Designing an antibody Fv against biphenyl 2,3-dioxygenase

Biphenyl 2,3-dioxygenase is a bacterial enzyme system that starts the breakdown of biphenyl. The site considered here consists mostly of loops, mixing aromatic rings and prolines with acidic side chains.

Target sequence, which may be only one part of the enzyme: MGEFVTVGKASNVPEGEFLVAELDGQNVVVAHVEGEFCAIGEECHHAGGPLGDGTLDGWEIECPWHASRFDVRTGEATMPPATEPVPTYAVMIDGDDIQVASA

Starting design: VH: QVQLVQSGAEVKKPGASVKVSCKASGYFSDYYLINWMRQAPGQGLEWMGWIINYGGRTKYADKFQGRVTFTLDTSISTAYMELSRLRSDDTAVYYCARLEDGDPYFKYWGQGTLVTVSS VL: DVVMTQSPLSLPVTLGQPASISCRSSQSLLSSNGNTFLHWYLQKPGQSPQLLIYKVSNRASGVPDRFSGSGSGTDFTLKISRVEAEDVGVYYCMQYRKTPPTFGQGTKLEIK

Predicted starting complex, target first:
Amino acid sequence: MGEFVTVGKASNVPEGEFLVAELDGQNVVVAHVEGEFCAIGEECHHAGGPLGDGTLDGWEIECPWHASRFDVRTGEATMPPATEPVPTYAVMIDGDDIQVASA
Amino acid sequence: QVQLVQSGAEVKKPGASVKVSCKASGYFSDYYLINWMRQAPGQGLEWMGWIINYGGRTKYADKFQGRVTFTLDTSISTAYMELSRLRSDDTAVYYCARLEDGDPYFKYWGQGTLVTVSS
Amino acid sequence: DVVMTQSPLSLPVTLGQPASISCRSSQSLLSSNGNTFLHWYLQKPGQSPQLLIYKVSNRASGVPDRFSGSGSGTDFTLKISRVEAEDVGVYYCMQYRKTPPTFGQGTKLEIK
């Protein structure tokens, strides 16, 4: 597990929203759903599309290119055309700080 | 070979709606997207959004959210774009195009549909 | 949105001479997988756009080798080594690294 890095403020990411942050040269989506913060890789596994430009719908984020969906808790592809997961990241909330670490 | 054939030109009054069709033929993957672009006279191209052939899911450009509706009738391989509450600045040629399965670019375009909005 | 800026906007060229079109993006178009999602289209008079170049430098099927693309990051160039009459039209760069996909303003190429 990599070192935790502060990537934003929890108060700036309301329920049902997300932010995009960079961790170790990789973009990461940090989503706020049902009181939980989850982090997954920002790059769609189907063709490399930017999930950060996508739509968060419940626990799923939809890629804006080919509409694949991924569960933000697990990184698993939940709707085609993608079939492979995106990486997950550990998330810790310290006060108002959102902290993320590579797995 | 892939072809996209659109419906003919339309003349509309301000406040009306228009529905443009885009019939697809040729080989398509199991999951494909039809994108819509428009081009006002003498102007550049503007993306309006897409529809995928799975689950009726759509993405609309912010500018058109609330005024445009995409539908897709997979039984006849035909996508539709409906734009409501037309204004004179909606006068444009409207294009459908298929997004390629891999890299995100448009190789196959419809021939375009001129929509003229005038009082 | 990513703003795409082309220059020149008007490009009169003598038949048989080279032409060069610049495209600049307001953000890097390079993704973490090493791909750069910058594409070029030609719209001939009265026609829909046709793909010329995808991912900076790859010619689409049927595009003559007198067309070439280059660039990286935010700065890109389309070159035509010898302009022919059939090359007349408006050239657009387009990015689809980010949503929405956005087009440059267009460069109108004319034979003078």

Every structure and outcome below reflects how a computer model sees the interface, and none was measured in a laboratory. Numbering runs sequentially along each chain rather than following an antibody scheme. Binder residues are marked VH or VL, and unmarked residues belong to the target. Each variant is built from and compared with the working design, the best so far.

1. Problem: What happens when the starting design receives VH p.Arg57Ile in CDR-H2, with VH p.Leu99Gln and VH p.Asp101Tyr in CDR-H3? Solution: Predicted affinity decreases sharply, and the starting design stays. VH Arg57 originally forms a salt bridge with target Glu62, hydrogen-bonds to the Ala67 backbone and rests on Met79. VH Leu99 lies against Trp65, and the VH Asp101 backbone bonds to His66. Isoleucine cannot supply arginine's polar contacts, but the variant has no reliable pose, so the cause remains uncertain.

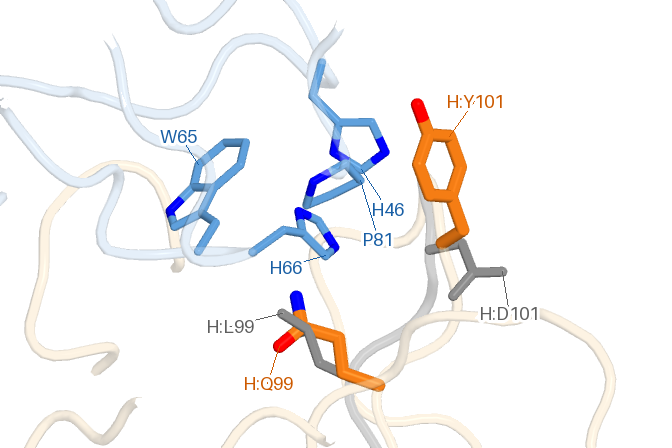
VH p.Asp101Tyr and VH p.Leu99Gln are overlaid on the earlier pose, with old side chains gray, new ones orange and target His46, Trp65, His66 and Pro81 blue. Here and below, any dashes link polar atoms that lie close in one sampled model; only those that persist from model to model count as bonds in the text.

2. Problem: How does the design respond to VH p.Tyr31Val in CDR-H1, VH p.Arg57Asp, and VL p.Thr99Arg in CDR-L3? Solution: It underperforms in silico, and the variant is dropped. VH Val31 still meets Pro80 and Pro81, while VL Arg99 makes a salt bridge to Glu62 where threonine only grazed Pro64. However, the short VH Asp57 loses arginine's bonds and hardly reaches Met79, which may outweigh the new bridge.

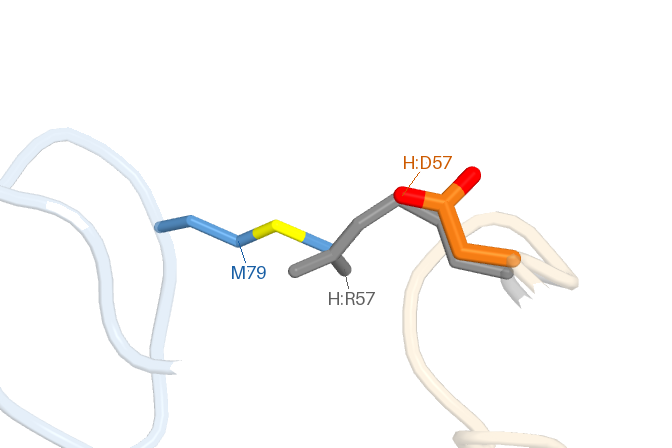
VH p.Arg57Asp appears beside Met79, with the old binder laid onto the new pose.

3. Problem: What follows from pairing VH p.Tyr31Met with VL p.Phe37Trp in CDR-L1? Solution: The pair is predicted to diminish binding and is not kept. VL Trp37 sits against target Trp65 as phenylalanine did, but VH Met31 has no lasting contact. Aromatic faces stack well on proline rings, so losing tyrosine's contact with Pro80 and Pro81 is a plausible cost.

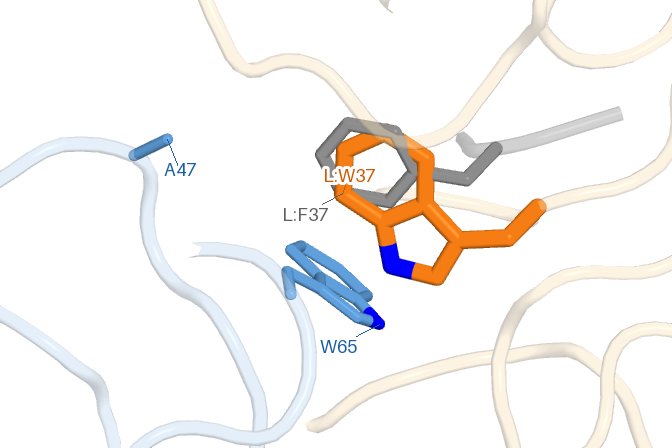
VL p.Phe37Trp is shown with Ala47 and Trp65.

4. Problem: How do VH p.Leu33Ile in CDR-H1, VH p.Tyr54Pro in CDR-H2 and VH p.Leu99Met fare together? Solution: This variant is expected to be a much weaker binder and is discarded. The original side chains rest on His66, Pro80 and Trp65, respectively, and their replacements cannot be placed with confidence. Proline removes an aromatic ring and constrains the backbone, though either altered leucine could also matter.

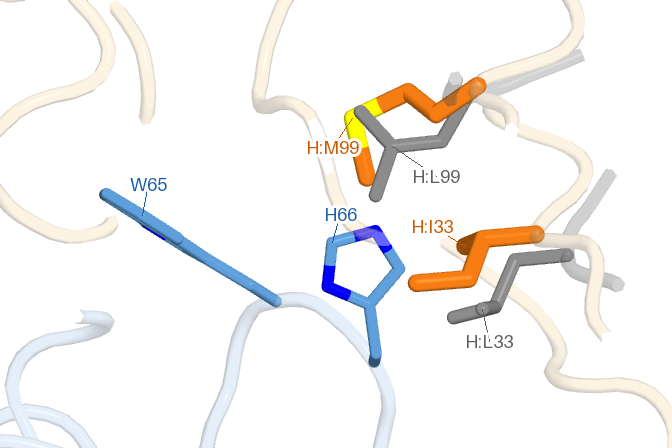
VH p.Leu33Ile and VH p.Leu99Met are superimposed on the earlier pose near Trp65 and His66.

5. Problem: What if CDR-L1 takes VL p.Ser31Glu, VL p.Asn33His and VL p.Phe37Tyr? Solution: Predicted affinity decreases, so the working design stands. VL Glu31, like serine, finds no steady partner. VL His33 exchanges a glancing contact with Gly48 for packing on Asn27, and VL Tyr37 stays on Trp65. These contacts do not explain the decline, although added negative charge may suit this acidic target poorly.

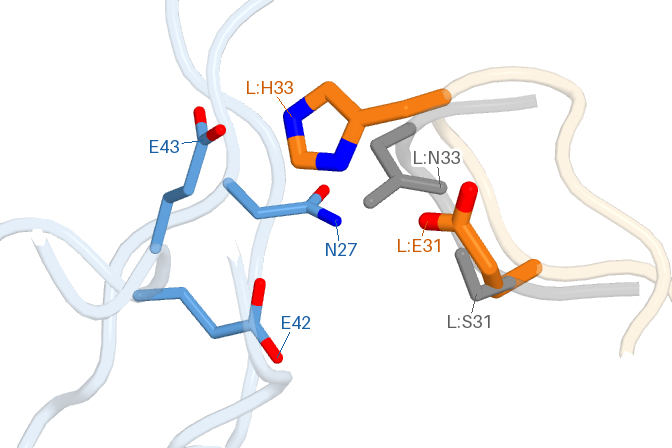
VL p.Asn33His and VL p.Ser31Glu appear with Asn27, Glu42 and Glu43, the old binder fitted to the new pose.

6. Problem: What is the effect of VH p.Tyr31Arg, VH p.Pro104Thr in CDR-H3 and VL p.Thr99Gly? Solution: The variant underperforms badly in silico and is set aside. Beforehand, VH Tyr31 covers Pro80 and Pro81, VH Pro104 meets Trp65, and VL Thr99 brushes Pro64. Afterward, no dependable pose emerges. Putting a charge beside the target prolines while loosening two loops could be responsible.

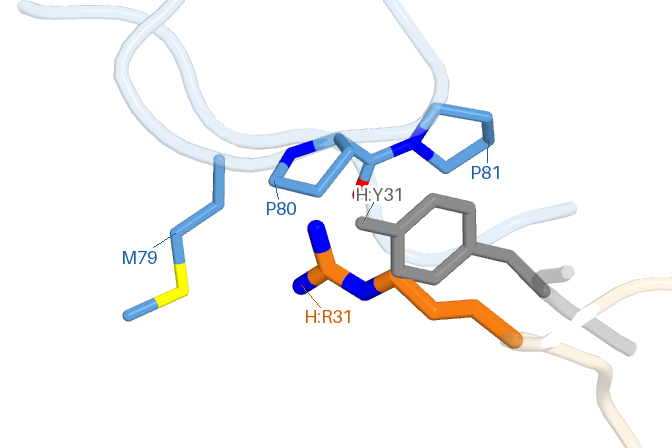
VH p.Tyr31Arg is overlaid on the earlier pose beside Met79, Pro80 and Pro81.

7. Problem: Where do VH p.Tyr31Phe, VH p.Arg57Glu and the CDR-H3 replacement VH p.Gly102Glu lead? Solution: They are predicted to diminish binding, and none is retained. VH Phe31 preserves the proline contacts, and VH Glu102, like glycine, only skims the target. VH Glu57 still lies on Met79 but loses the bonds to Glu62 and Ala67. As with aspartate, reversing this charge near Glu62 is a likely contributor.

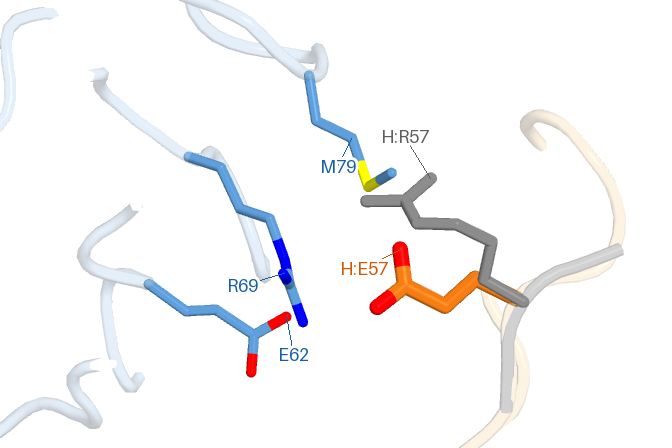
VH p.Arg57Glu is drawn with Glu62, Arg69 and Met79, the old binder laid onto the new pose.

8. Problem: What comes of VH p.Leu99Val, VH p.Asp101His and, in CDR-L3, VL p.Arg97Leu? Solution: A far weaker binder is expected, and the working design is unchanged. The old residues provide packing on Trp65, a backbone bond to His66 and a faint contact with Asp53, respectively. The new arrangement is too uncertain to read. Each variant replacing VH Leu99 has lost a dependable pose, suggesting that its shape matters, though it never changes alone.

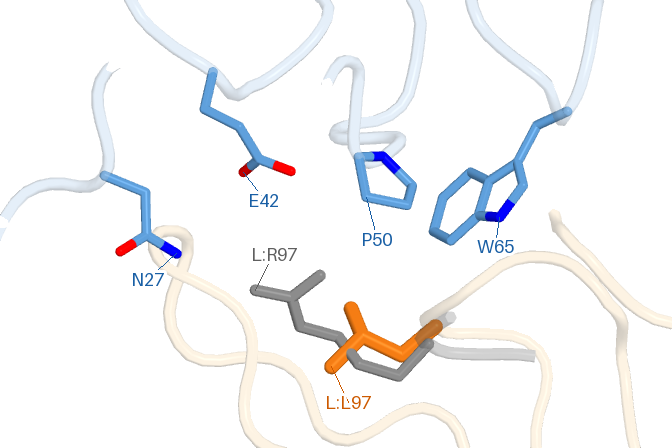
VL p.Arg97Leu is superimposed on the earlier pose with Asn27, Glu42, Pro50 and Trp65.

9. Problem: How does VH p.Tyr31Leu perform alongside VH p.Lys59Leu in CDR-H2? Solution: Predicted affinity decreases, and both are dropped. VH Tyr31 lies on the proline pair, whereas VH Lys59 has no stable target contact to lose. That points tentatively to the missing ring, but neither leucine can be positioned reliably.

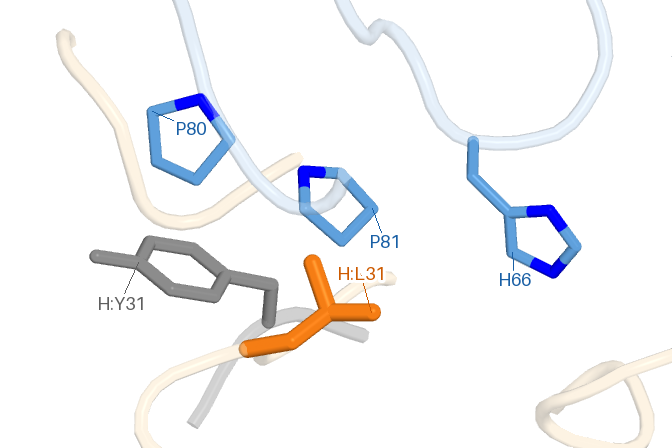
VH p.Tyr31Leu is shown with His66, Pro80 and Pro81.

10. Problem: What do VL p.Ser31Thr, VL p.Phe37Met and VL p.Thr99Ile do together? Solution: They are predicted to boost binding, and this variant becomes the working design. VL Thr31 reaches Trp65, which serine did not, and flexible VL Met37 keeps contact with that ring. VL Ile99 turns a marginal touch on Pro64 into packing. Elsewhere, VH Tyr54 meets Met79, VH Lys59 hydrogen-bonds to Thr55, and the VH Gly102 backbone bonds to His66. Better nonpolar coverage of Pro64 and Trp65 probably helps, although no replacement can be credited individually.

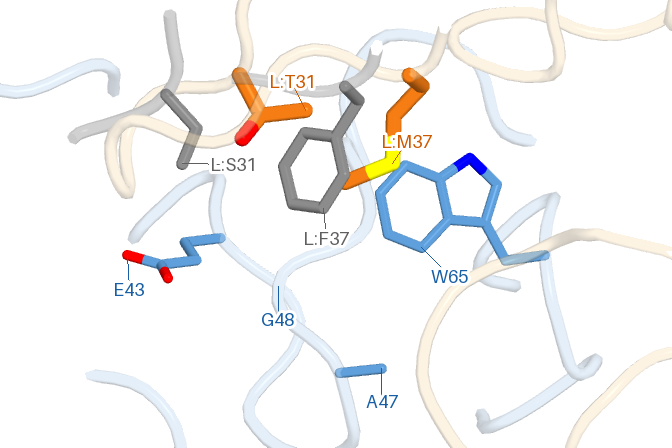
VL p.Phe37Met and VL p.Ser31Thr appear with Glu43, Ala47, Gly48 and Trp65.

11. Problem: What if CDR-H3 now receives VH p.Gly102His and VH p.Pro104Thr? Solution: The combination underperforms in silico and is not adopted. VH His102 trades glycine's backbone bond to His66 for hydrogen bonding and packing with His46, while VH Thr104 remains on Trp65. VH Trp50 and VH Ile52 gain contacts with Pro64 and Ala67, respectively. However, VH Lys59 releases Thr55, VL Thr31 leaves Trp65 and VL Arg97 leaves Pro50, losses that may outweigh the gains.

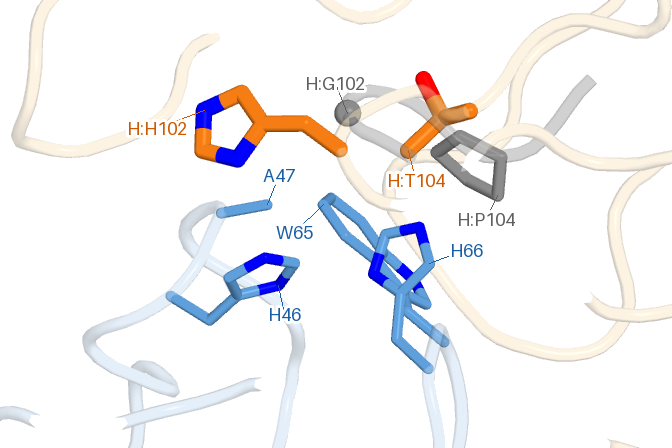
VH p.Gly102His and VH p.Pro104Thr are drawn with His46, Ala47, Trp65 and His66.

12. Problem: How does VH p.Gly102His fare with VL p.Lys98Asn in CDR-L3? Solution: Predicted affinity increases, and both enter the working design. Here VH His102 rests on Ala47, again giving up the backbone bond to His66. VL Asn98 stays against Asp53, replacing lysine's salt bridge with a hydrogen bond, and VL Tyr96 gains a bond to the Pro64 backbone. The same histidine appears in variant 11, so the accompanying replacement seems to decide the outcome.

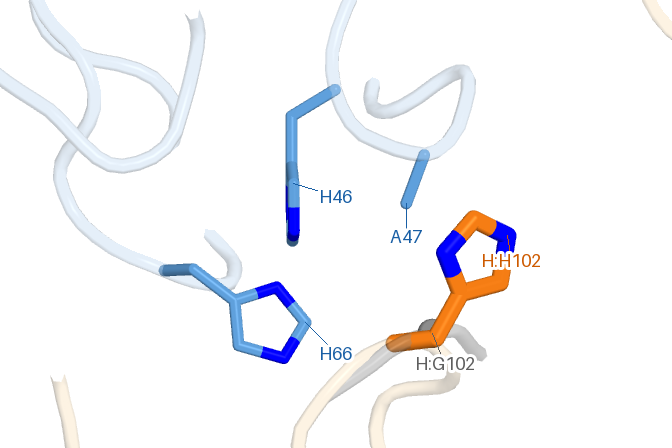
VH p.Gly102His is shown beside His46, Ala47 and His66.

13. Problem: What results from VH p.Glu100Gln in CDR-H3, VL p.Ser32Lys in CDR-L1 and VL p.Arg97Tyr? Solution: The set is predicted to diminish binding greatly and is discarded. VH Gln100 keeps the backbone bond to His66. VL Tyr97 preserves contacts with Pro50 and Trp65 and bonds to Asp53, but VL Asn98 loses its own bond there. VL Lys32 lies on Asn27, abandoning serine's hydrogen bond to Glu43, and VH Leu99 comes away from His66. The bulkier replacements may disrupt a polar network that small side chains fit well.

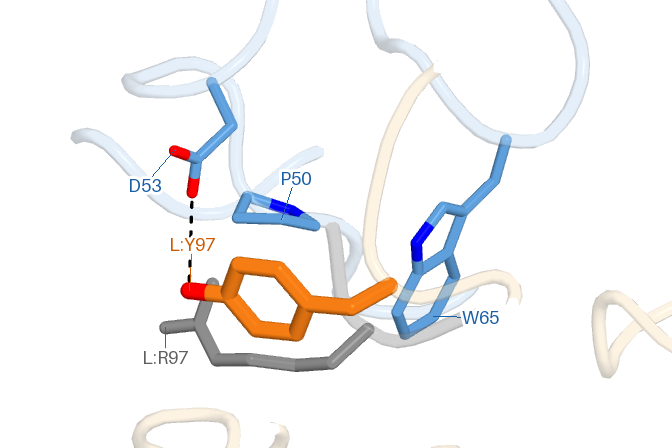
VL p.Arg97Tyr appears with Pro50, Asp53 and Trp65.

14. Problem: What happens with VH p.His102Asp, VH p.Pro104Val and the reversion VL p.Asn98Lys? Solution: The variant is expected to be a weaker binder, so variant 12 remains the working design. VH Asp102 swaps packing on Ala47 for a bond to His46, VH Val104 stays on Trp65, and VL Lys98 restores the Asp53 salt bridge. The VH Asp103 backbone also bonds to His66. The cost may lie in CDR-L3, where VL Tyr96 and VL Arg97 lose hydrogen bonds to Pro64 and Trp65, respectively.

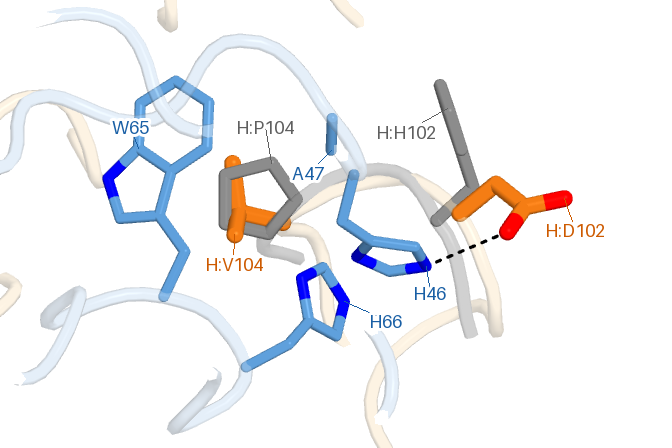
VH p.His102Asp and VH p.Pro104Val are shown with His46, Ala47, Trp65 and His66.

15. Problem: How does the design respond to VH p.Asp103Glu in CDR-H3, VH p.Pro104Thr and VL p.Thr31Asn? Solution: The variant outperforms the working design in silico and takes its place. VL Asn31 keeps the Trp65 contact and adds a hydrogen bond to the Gly48 backbone, a good match for an amide. VH Thr104 stays on Trp65, and VH Glu103 remains peripheral. The pose shifts, bringing VH Tyr31 onto Thr83 and VH Leu33 onto Pro81, while VH Trp50 bonds to the Trp65 backbone. VH Lys59 releases Thr55, and VH Arg57 loses its Glu62 salt bridge but escapes the like charge of Arg69. The benefit may come from this overall reseating.

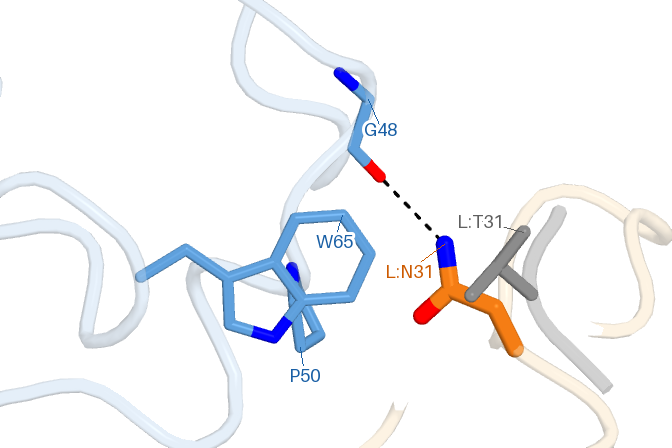
VL p.Thr31Asn is drawn with Gly48, Pro50 and Trp65.

16. Problem: What follows from VH p.His102Asn plus VL p.Tyr96Trp and VL p.Ile99Tyr in CDR-L3? Solution: Predicted affinity decreases steeply, and none is carried forward. VH Asn102 still engages His46. VL Trp96 holds Trp65 but loses tyrosine's packing and hydrogen bond with His66, while VL Tyr99 moves from Trp65 to Asp53. The pose shifts, undoing the recent gains of VH Tyr31, VH Leu33 and VH Trp50 and returning VH Arg57 to Glu62 and Arg69. The larger rings may not fit the previous seating.

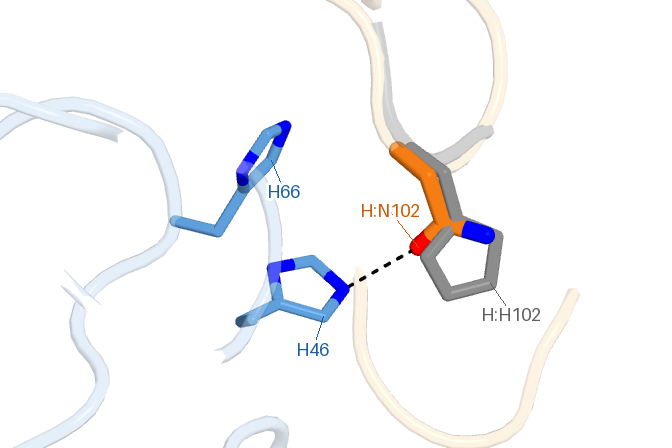
VH p.His102Asn appears with His46 and His66, the old binder fitted to the new pose.

17. Problem: What is the effect of VH p.Tyr31Arg, VH p.Tyr54Asn and VL p.Tyr96Phe? Solution: A much weaker binder is expected, and the working design stands. The two VH tyrosines together cover Met79, Pro80, Pro81 and Thr83, while VL Tyr96 lies on Trp65 and His66 and bonds to the latter. The variant yields no trustworthy pose, but removing two rings and a hydroxyl plausibly disturbs both patches.

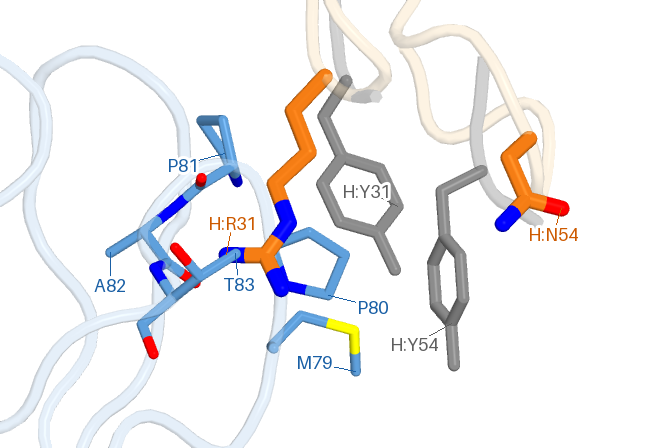
VH p.Tyr31Arg and VH p.Tyr54Asn are overlaid on the earlier pose with Met79, Pro80, Pro81, Ala82 and Thr83.

The best design overall is variant 15, which has a confidently modelled interface and is expected to be a far stronger binder than the start. Its net replacements are VH p.Gly102His, VH p.Asp103Glu, VH p.Pro104Thr, VL p.Ser31Asn, VL p.Phe37Met, VL p.Lys98Asn and VL p.Thr99Ile.

Final design: VH: QVQLVQSGAEVKKPGASVKVSCKASGYFSDYYLINWMRQAPGQGLEWMGWIINYGGRTKYADKFQGRVTFTLDTSISTAYMELSRLRSDDTAVYYCARLEDHETYFKYWGQGTLVTVSS VL: DVVMTQSPLSLPVTLGQPASISCRSSQSLLNSNGNTMLHWYLQKPGQSPQLLIYKVSNRASGVPDRFSGSGSGTDFTLKISRVEAEDVGVYYCMQYRNIPPTFGQGTKLEIK

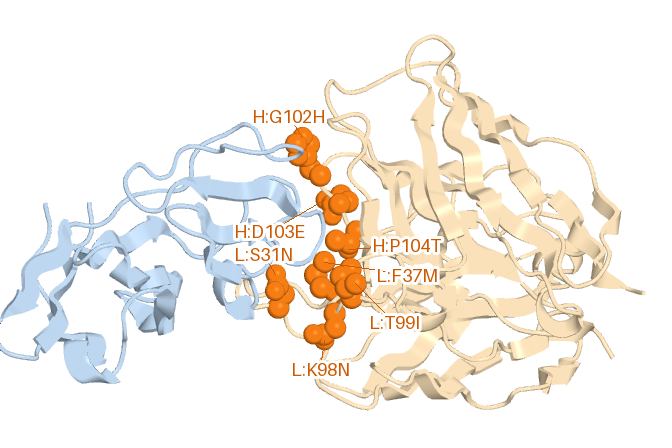
The whole final complex shows the target in pale blue and the binder in pale orange, with side chains that differ from the start as orange spheres.

The predictions favor a binder that surrounds target Trp65 and His66. Medium-sized side chains at VL Asn31, VL Met37, VL Ile99 and VH Thr104 cover the tryptophan. Nonpolar VH Leu33, VH Trp50 and VH Leu99 meet the histidine, and VL Tyr96 spans both, offering a ring and a hydroxyl. On the patch from Met79 to Pro81, they favor aromatic VH Tyr31 and VH Tyr54, supported by VH Ile52 and by VH Arg57, whose long side chain can bond to the target backbone.

At the rim, the favored partners are polar: VH His102 for His46, small VL Ser32 and VL Asn33 for Glu42 and Glu43, and positive VL Arg97 for Asp53. Because replacements always come in groups, these preferences are inferences. With that caution, the predictions argue against replacing VH Leu99 or the contacting tyrosines, putting an acid at VH position 57, enlarging VL positions 96 and 99 together, or pursuing a salt bridge at the expense of the surrounding fit.